# Reshaping a Nanobody Surface Against an AP2/ERF Domain, One Variant at a Time

The target is an AP2/ERF domain-containing protein from Catenulispora.

Target sequence: MNVSSHPTIPGLCNGWGDGFFSTIRAMNLPEGRRWRTNAWRTRENTHDYLGDFTSRADAVAAVAEWAGGDL

Starting nanobody, numbered sequentially along the chain as shown: QVQLQESGGGLVQAGGSLRLSCAASGSISSKYLMTWYRQAPGKQREWVATMLSSGIKSYASSVEGRFTLSRDNAKNTVYLQMNSLKPEDTAVYYCNLTDHLGSYWGQGTQVTVSS

Predicted starting complex, target first:
Amino acid sequence: MNVSSHPTIPGLCNGWGDGFFSTIRAMNLPEGRRWRTNAWRTRENTHDYLGDFTSRADAVAAVAEWAGGDL
Amino acid sequence: QVQLQESGGGLVQAGGSLRLSCAASGSISSKYLMTWYRQAPGKQREWVATMLSSGIKSYASSVEGRFTLSRDNAKNTVYLQMNSLKPEDTAVYYCNLTDHLGSYWGQGTQVTVSS
Repeated sequence: MNVSSHPTIPGLCNGWGDGFFSTIRAMNLPEGRRWRTNAWRTRENTHDYLGDFTSRADAVAAVAEWAGGDL
Repeated sequence: QVQLQESGGGLVQAGGSLRLSCAASGSISSKYLMTWYRQAPGKQREWVATMLSSGIKSYASSVEGRFTLSRDNAKNTVYLQMNSLKPEDTAVYYCNLTDHLGSYWGQGTQVTVSS
């Protein structure tokens, strides 16, 4: 899995690999800062909402587990 | 293939508690996400809470502090403990398991909270 921060949008990063793409977006929610994580299987044209995580590392781990642990 | 069965729904007075179960069977991956969604009549499906296979949890702001995820690995079952229930929590609750092979849904369990 490849992971990259967006070059100009603070708090946005992407994870991608064979047949999938994801976004991890920092959000200021009432309960604190969270990393909102969405993922797509591009061949199936489907979407999964993975959750709002308390750290970016947990969001990346969620994408990796969702994609089959390619990290 | 993964099969999911929700249970534990029912009718409860406002302020009460329910415990939902999502039992998974079949070929369960070592890495997965187990997620609760809910859908009230005429509304879009709403994310409630997610547990990673590692045990990391996240909750929607509307349920934070009231709902708690837990897991029994021996039974491949995830639980949603719902406390301080409100009429707004009335919905069909669905569990979902997502892994690298696909996304699997249960049939849902009805939760009704009376005022």

Structures and outcomes alike are computed here: every change in binding described below is a model's prediction, and none was measured in a laboratory.

## Tyr32 to Leu with Leu52 to Phe

The first variant combined two mutations in the starting nanobody, which served as the reference: Tyr32 to Leu in CDR1 and Leu52 to Phe in CDR2. Predicted affinity was lower, so neither mutation was kept.

The contacts cannot say why. Neither the reference nor the variant was placed on the target with any confidence, so there was no trustworthy interface to compare. In chemical terms, one mutation removed an aromatic ring and the other added one, and the pair was tested only together.

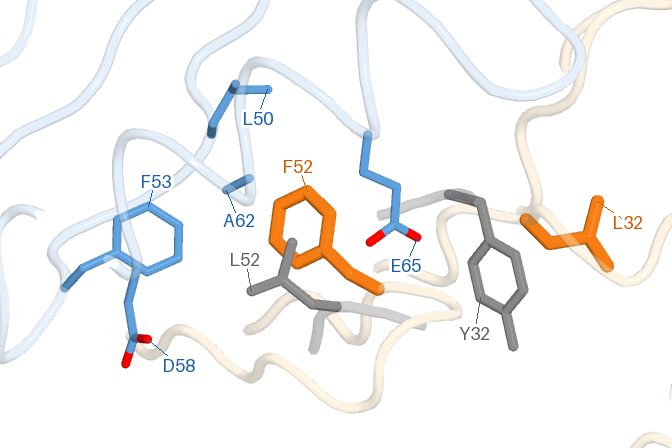
Close-up of Leu52 to Phe and Tyr32 to Leu, with the old side chains in gray, the new ones in orange and target residues including Leu50, Phe53, Ala62 and Glu65 in blue. These views use one predicted model apiece and draw its polar contacts as dashes; only those that persist from model to model count as bonds in the text.

## Asp99 to Asn with Leu101 to Arg

Both mutations in this variant fell in CDR3: Asp99 to Asn and Leu101 to Arg. The modelled interface improved greatly, and the variant became the new reference with both mutations carried forward.

The reference had offered no reliable contacts, but the variant settled into a defined pose. The binder's Asn99 made a backbone hydrogen bond to the target's Arg41, its side chain hydrogen-bonded to the backbone of the target's Gly69 and Asp70, and it lay against Trp66, Gly69, Asp70 and Leu71. The binder's Arg101 formed a salt bridge with the target's Asp70. A likely reason is charge: the pair removed a negative side chain close to Asp70 and supplied a positive one. How much each mutation contributed is unknown.

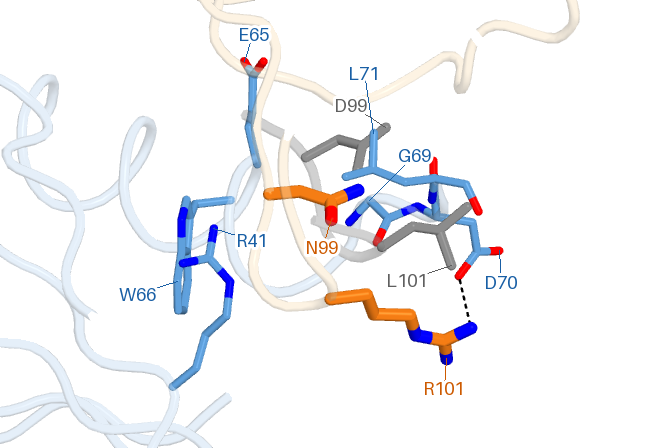
Close-up of Asp99 to Asn and Leu101 to Arg, with target residues including Arg41, Trp66, Gly69, Asp70 and Leu71.

## Thr98 to Tyr

One CDR3 residue changed here, Thr98 to Tyr, next to the newly installed Asn99. Predicted affinity was about the same, and the reference stayed as it was, with Thr98.

In the reference, the side chain of Thr98 hydrogen-bonded to the target's Arg41 and Asp48 and rested against Asp48. Tyr98 gave up those hydrogen bonds but kept its contact with Asp48, reached Trp66, and hydrogen-bonded to the backbone of the target's Tyr49. Elsewhere, the binder's Leu33 lost its contact with Glu65, while its Leu97 gained one with Leu71. The larger aromatic side chain may have replaced roughly what the smaller polar one lost.

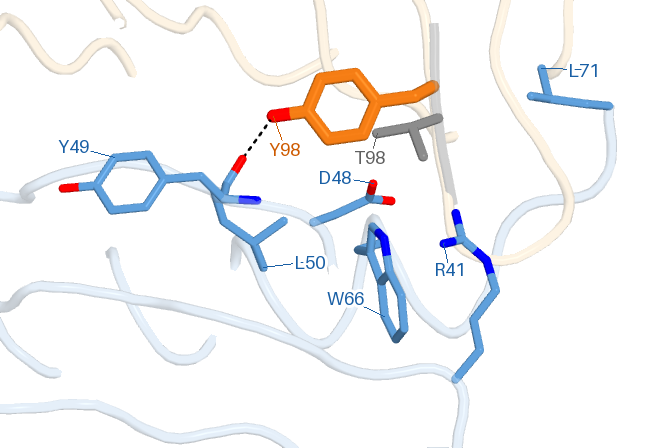
Close-up of Thr98 to Tyr, with target residues including Arg41, Asp48, Tyr49 and Trp66.

## Lys31 to Gln with His100 to Leu

This variant joined a CDR1 mutation, Lys31 to Gln, to a CDR3 mutation, His100 to Leu. Predicted affinity was far lower, and both mutations were dropped.

In the reference, Lys31 lay against the target's Glu65 and Gly68. His100 was far busier: its backbone hydrogen-bonded to Arg41 and to the backbone of Trp66, its side chain hydrogen-bonded to the backbone of Trp66, Ala67 and Gly69, and it sat against Trp66 and Ala67. The variant had no reliable pose, so none of these contacts could be confirmed in it. Leucine's nonpolar side chain cannot make histidine's hydrogen bonds, which may account for part of the loss, but the change at Lys31 was never separated from it.

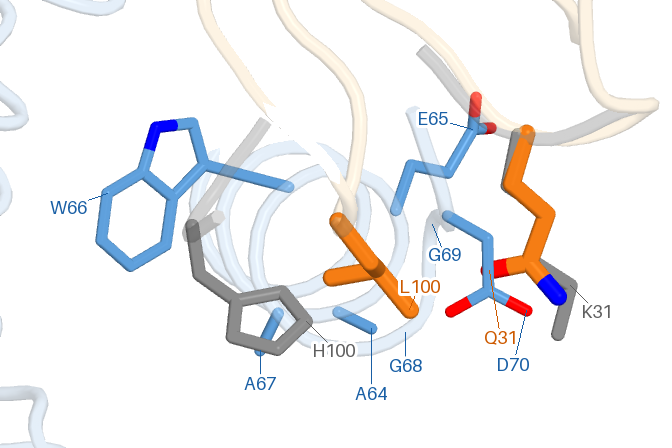
Close-up of His100 to Leu and Lys31 to Gln, with the variant laid onto the earlier design's pose and target residues including Glu65, Trp66, Ala67 and Gly69.

## Ser58 to Arg with Tyr104 to Trp

Next came Ser58 to Arg in CDR2 together with Tyr104 to Trp in CDR3. The modelled interface deteriorated badly, leaving the reference unchanged.

The side chain of the binder's Ser58 had hydrogen-bonded to the backbone of the target's Asp52 and touched Phe53. Arg58 still touched Phe53 and gained a salt bridge with the target's own residue 58, an aspartate, but the hydrogen bond to Asp52 was gone. Trp104 held no steady contact, whereas Tyr104 had rested on the target's Leu71. Contacts from the binder's Thr50, Ser54 and Glu64 were lost as well. The new salt bridge evidently did not make up for the rest, though the pair does not show which mutation did more harm.

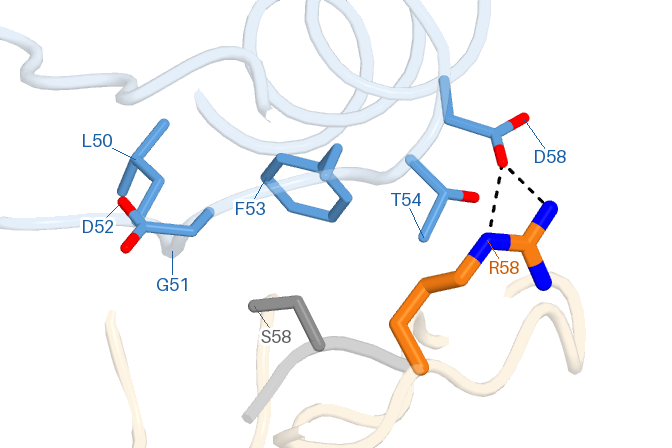
Close-up of Ser58 to Arg, with target residues including Asp52, Phe53 and Asp58.

## Ser54 to Gly with Ser58 to Phe

Two CDR2 serines were replaced in this variant, Ser54 with Gly and Ser58 with Phe. Predicted affinity was again far lower, and both serines stayed in the reference.

Ser54 had hydrogen-bonded to the target's Glu65 through both its backbone and its side chain, while Ser58 held its hydrogen bond to the backbone of Asp52 and its contact with Phe53. No dependable pose was left for either replacement. Neither glycine nor phenylalanine has a polar side chain, so the side-chain hydrogen bonds could not have been remade. Which loss mattered more remains open.

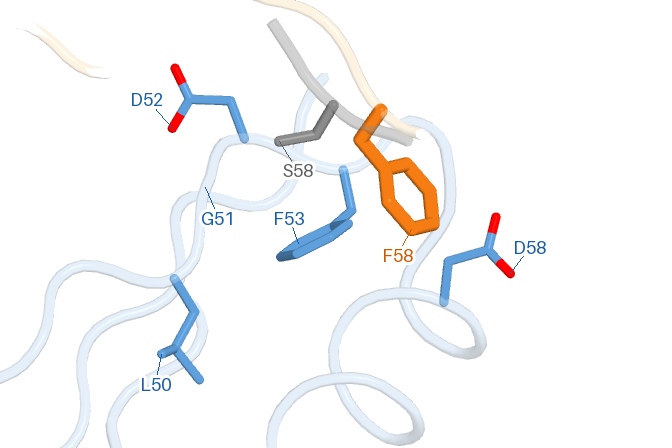
Close-up of Ser58 to Phe, with target residues including Asp52, Phe53 and Asp58.

## Ser58 to Lys

This time Ser58 in CDR2 changed alone, to Lys. The result was a much lower predicted affinity, and Ser58 was retained.

Lys58 touched the target's Phe53 and Asp58 and formed a salt bridge with that aspartate. In exchange, the hydrogen bond to the backbone of Asp52 disappeared. Nearby, the binder's Leu52 lost its contact with Phe53, and its Ser53 and Ser54 each lost a hydrogen bond to Glu65. Because nothing else was mutated, the drop belongs to this position. A long side chain probably disturbs a place that suits a small one, even when its charge finds a partner.

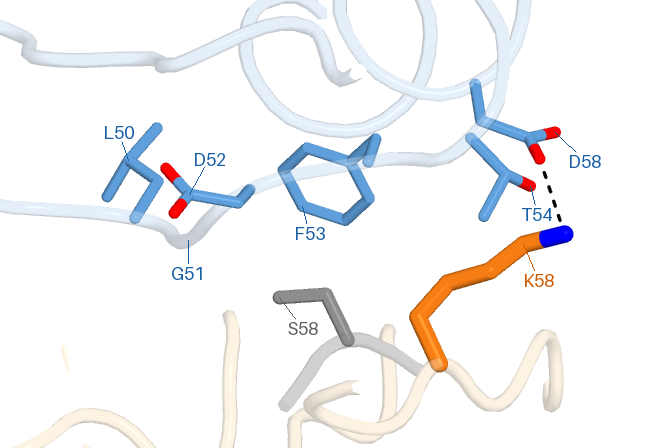
Close-up of Ser58 to Lys, with target residues including Asp52, Phe53 and Asp58.

## Tyr59 to Gln

The neighboring CDR2 residue was mutated next, Tyr59 to Gln. Predicted affinity hardly moved, and the reference kept Tyr59.

Both side chains only grazed the target's Asp52, so swapping an aromatic residue for a polar one probably had little to disturb. The hydrogen bonds from the binder's Ser54 to Glu65 were absent in this model, yet the overall prediction did not suffer visibly.

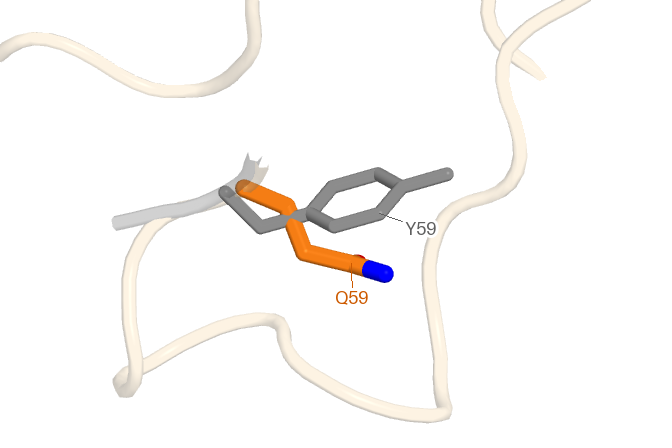
Close-up of Tyr59 to Gln, with no target residue close enough to be drawn.

## Leu52 to His with Tyr104 to Trp

Here Leu52 to His in CDR2 was paired with Tyr104 to Trp in CDR3. The modelled interface was far worse, so the reference went on unaltered.

Leu52 had lain against the target's Phe53, Ala61, Ala62 and Glu65; His52 kept only the two alanines. Trp104 held the same contact with Leu71 that Tyr104 had made. A polar histidine is plausibly a poorer match than leucine for a largely nonpolar patch. Even so, the tryptophan cannot be cleared of blame, because the two mutations came together.

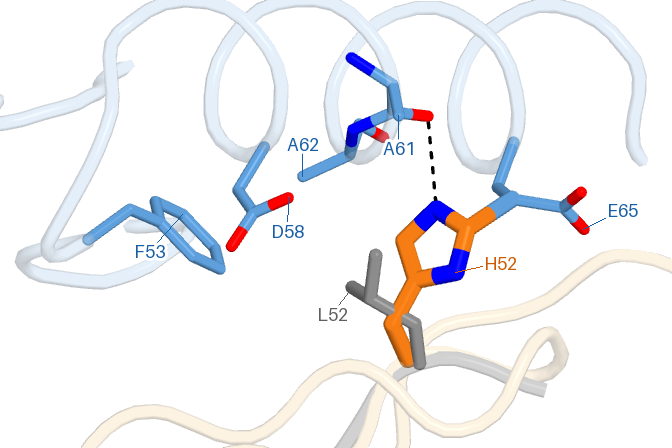
Close-up of Leu52 to His, with target residues including Phe53, Ala61, Ala62 and Glu65.

## Lys31 to Gly

In CDR1, Lys31 was mutated to Gly. Predicted affinity was higher, and the variant became the new reference, carrying Gly31 alongside Asn99 and Arg101.

The contacts do not explain this gain. Lys31 had rested against the target's Glu65 and Gly68, and a positive side chain beside a glutamate would normally look favorable. Gly31 made only light contact with Glu65, Trp66 and Gly69. As a single mutation, however, it does tie the predicted improvement to this position.

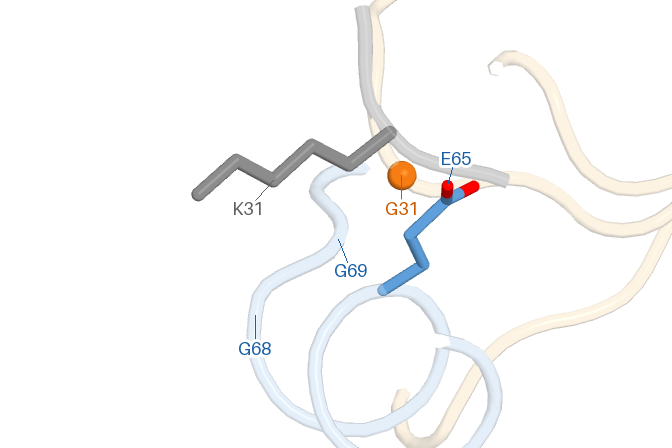
Close-up of Lys31 to Gly, with target residues Glu65, Gly68 and Gly69.

## Gly31 to Ser with Thr98 to Tyr

This variant placed Ser at CDR1 position 31 in place of Gly, and Tyr at CDR3 position 98 in place of Thr. Predicted affinity fell steeply, and the reference kept Gly31 and Thr98.

The light contacts of Gly31 and the hydrogen bonds of Thr98 to the target's Arg41 and Asp48 could no longer be seen, because the variant lacked a trustworthy pose. Tyr98 alone had made little difference when residue 31 was lysine. That casts suspicion on Ser31, or on the combination, but the contacts cannot decide between them.

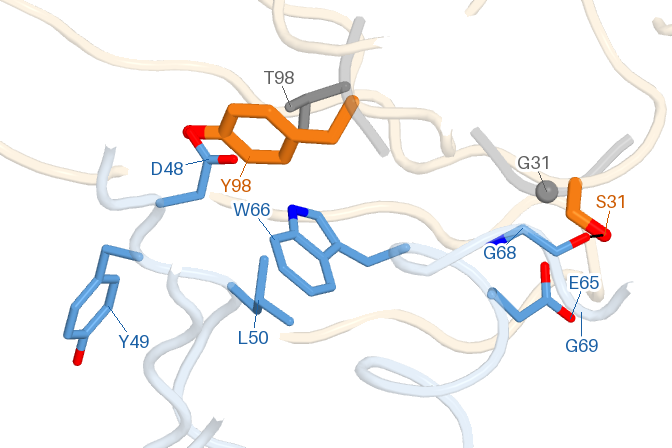
Close-up of Thr98 to Tyr and Gly31 to Ser, with target residues including Asp48, Tyr49, Glu65 and Trp66.

## Thr98 to Gln

Thr98 in CDR3 was then changed by itself, to Gln. Predicted affinity was lower, and Thr98 remained in the reference.

Gln98 still touched the target's Asp48 but made neither of threonine's hydrogen bonds, to Arg41 and Asp48. Some contacts shifted elsewhere: the binder's Leu33 reached Ala62 and its Ser61 reached Glu31, while Thr50, Ile56 and Arg101 lost contacts with Leu50, Phe53 and Asp70 respectively. The likely cost is polar contact lost without replacement; Tyr98, by contrast, had found new partners.

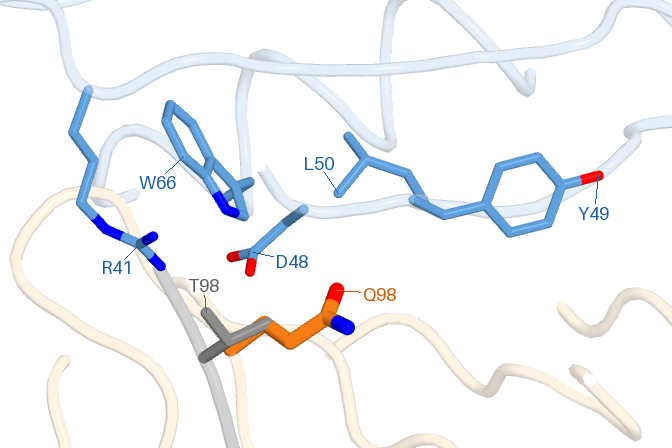
Close-up of Thr98 to Gln, with target residues including Arg41, Asp48, Tyr49 and Trp66.

## Leu33 to Phe with Ile56 to Met

Two nonpolar residues were exchanged for other nonpolar ones: Leu33 to Phe in CDR1 and Ile56 to Met in CDR2. The modelled interface deteriorated sharply, and neither mutation was adopted.

Leu33 had sat against the target's Leu50, Glu65 and Trp66, and Ile56 against Phe53 and Asp58. The variant gave no dependable placement for either replacement. Since nonpolar character was kept throughout, a change of size or shape is the likelier problem, but the pair does not reveal at which position.

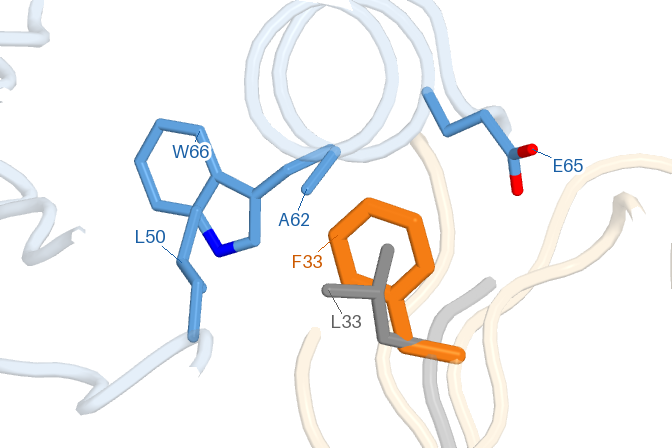
Close-up of Leu33 to Phe, with the variant laid onto the earlier design's pose and target residues Leu50, Ala62, Glu65 and Trp66.

## Tyr32 to Leu with Ser54 to Asn

Tyr32 to Leu in CDR1 returned, now joined by Ser54 to Asn in CDR2. Predicted affinity was far lower, and both mutations were set aside.

The nanobody was modelled in a different pose. Tyr32 had rested on the target's Leu71, whereas Leu32 met Phe21, Thr23 and Trp40. Ser54 had only lightly touched Glu65, and Asn54 grazed Trp16 and Phe21. Losing the aromatic ring at position 32 may have weakened the original arrangement, though Asn54 could have contributed.

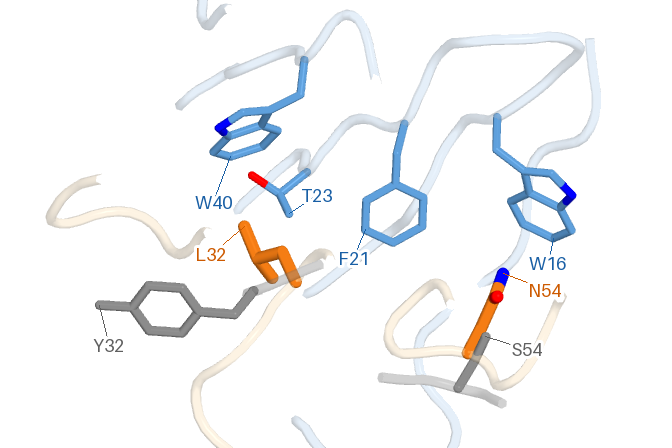
Close-up of Tyr32 to Leu and Ser54 to Asn, with the old binder laid onto the new pose and target residues Trp16, Phe21, Thr23 and Trp40.

## Tyr32 to Phe with Ile56 to Val

Two conservative mutations made up this variant: Tyr32 to Phe in CDR1 and Ile56 to Val in CDR2. Predicted affinity was higher, so both were carried forward into a new reference.

Phe32 kept the contact with the target's Leu71, and Val56 kept those with Phe53 and Asp58. The only other change was that the binder's Leu52 no longer touched Glu65. Phenylalanine retains tyrosine's ring without its polar hydroxyl, which may suit a nonpolar neighbor such as Leu71. The contacts show no clear source for the gain, and the two mutations were not tested apart.

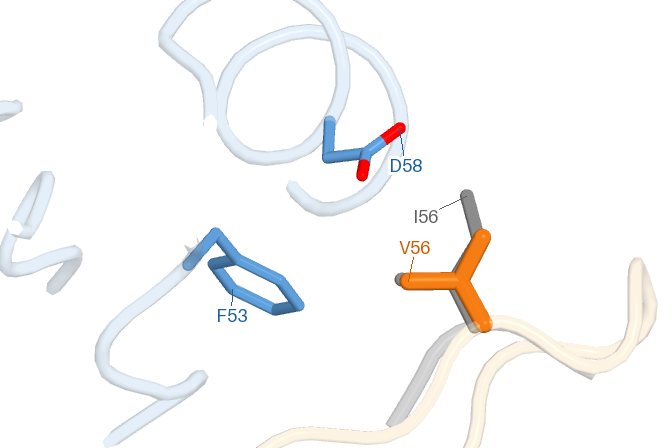
Close-up of Ile56 to Val, with target residues Phe53 and Asp58.

## Thr35 to Val with Gly102 to Ala

This variant combined Thr35 to Val in CDR1 with Gly102 to Ala in CDR3. Predicted affinity was essentially unchanged, and the reference kept Thr35 and Gly102.

Residue 35 brushed the target's Tyr49 before and after. Gly102 had lightly touched Arg41 and Leu71, and Ala102 touched only Arg41. The binder's Phe32 lost its contact with Leu71, and His100 lost a hydrogen bond to the backbone of Gly69. Both mutations were small changes at lightly used positions, which may be why so little happened.

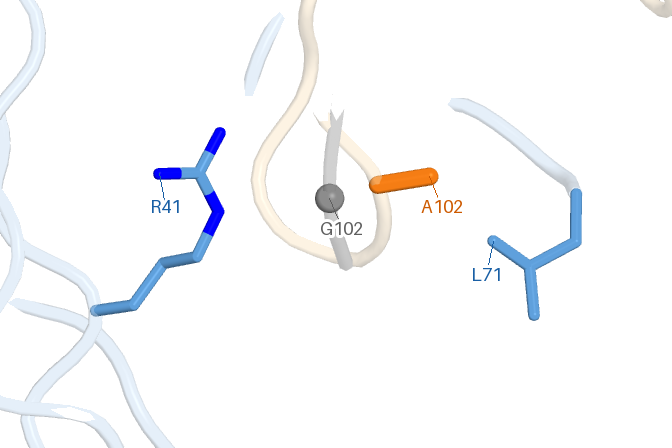
Close-up of Gly102 to Ala, with target residues Arg41 and Leu71.

## The Best Design

The best design is the reference that carries Lys31 to Gly, Tyr32 to Phe, Ile56 to Val, Asp99 to Asn and Leu101 to Arg. Its predicted affinity is far higher than that of the starting nanobody, and its modelled pose is a confident one.

Final sequence: QVQLQESGGGLVQAGGSLRLSCAASGSISSGFLMTWYRQAPGKQREWVATMLSSGVKSYASSVEGRFTLSRDNAKNTVYLQMNSLKPEDTAVYYCNLTNHRGSYWGQGTQVTVSS

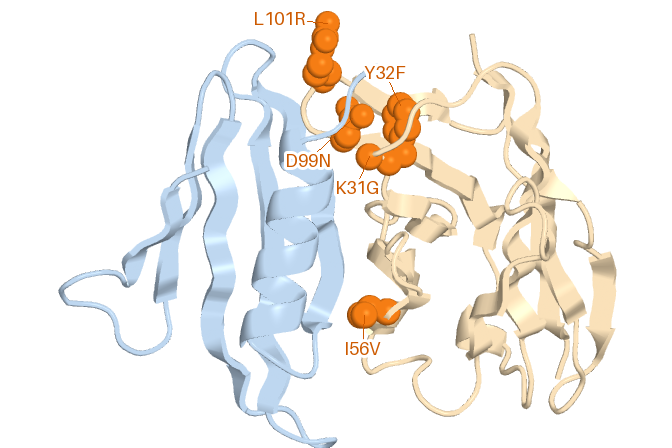
The whole final complex, with the target in pale blue, the binder in pale orange and the side chains that differ from the start as orange spheres.

## What This Target Wants From a Binder

The predictions favor a CDR3 built for polar and charged contact. Asn99 and Arg101 arrived together with the largest gain, and they suit the stretch around the target's Trp66, Gly69 and acidic Asp70. His100 joins them with many hydrogen bonds, and its one replacement, nonpolar leucine, came in a pair that failed badly. At position 98, threonine is the safest choice: glutamine alone was worse, and tyrosine was neutral alone but part of a poor pair with Ser31.

CDR2 should stay compact and mostly nonpolar where it meets the target's Phe53, Ala61 and Ala62. Leu52 and Val56 fill that role. Ser58 should remain small and polar, since lysine alone was far worse there, and arginine and phenylalanine each appeared in a variant that fared just as badly. A salt bridge with the target's Asp58 is therefore a poor reason to enlarge this residue.

In CDR1, the predictions favor glycine at position 31, leucine at 33 and an aromatic residue at 32, near the target's Leu71. The evidence for 32 and 33 comes only from paired mutations, so it is suggestive. The same caution applies to keeping Tyr104, because tryptophan there was tried only in pairs that did poorly. Tyr59 tolerated change, and so did Thr35 and Gly102 when mutated together, which makes these positions weak levers for improving predicted affinity.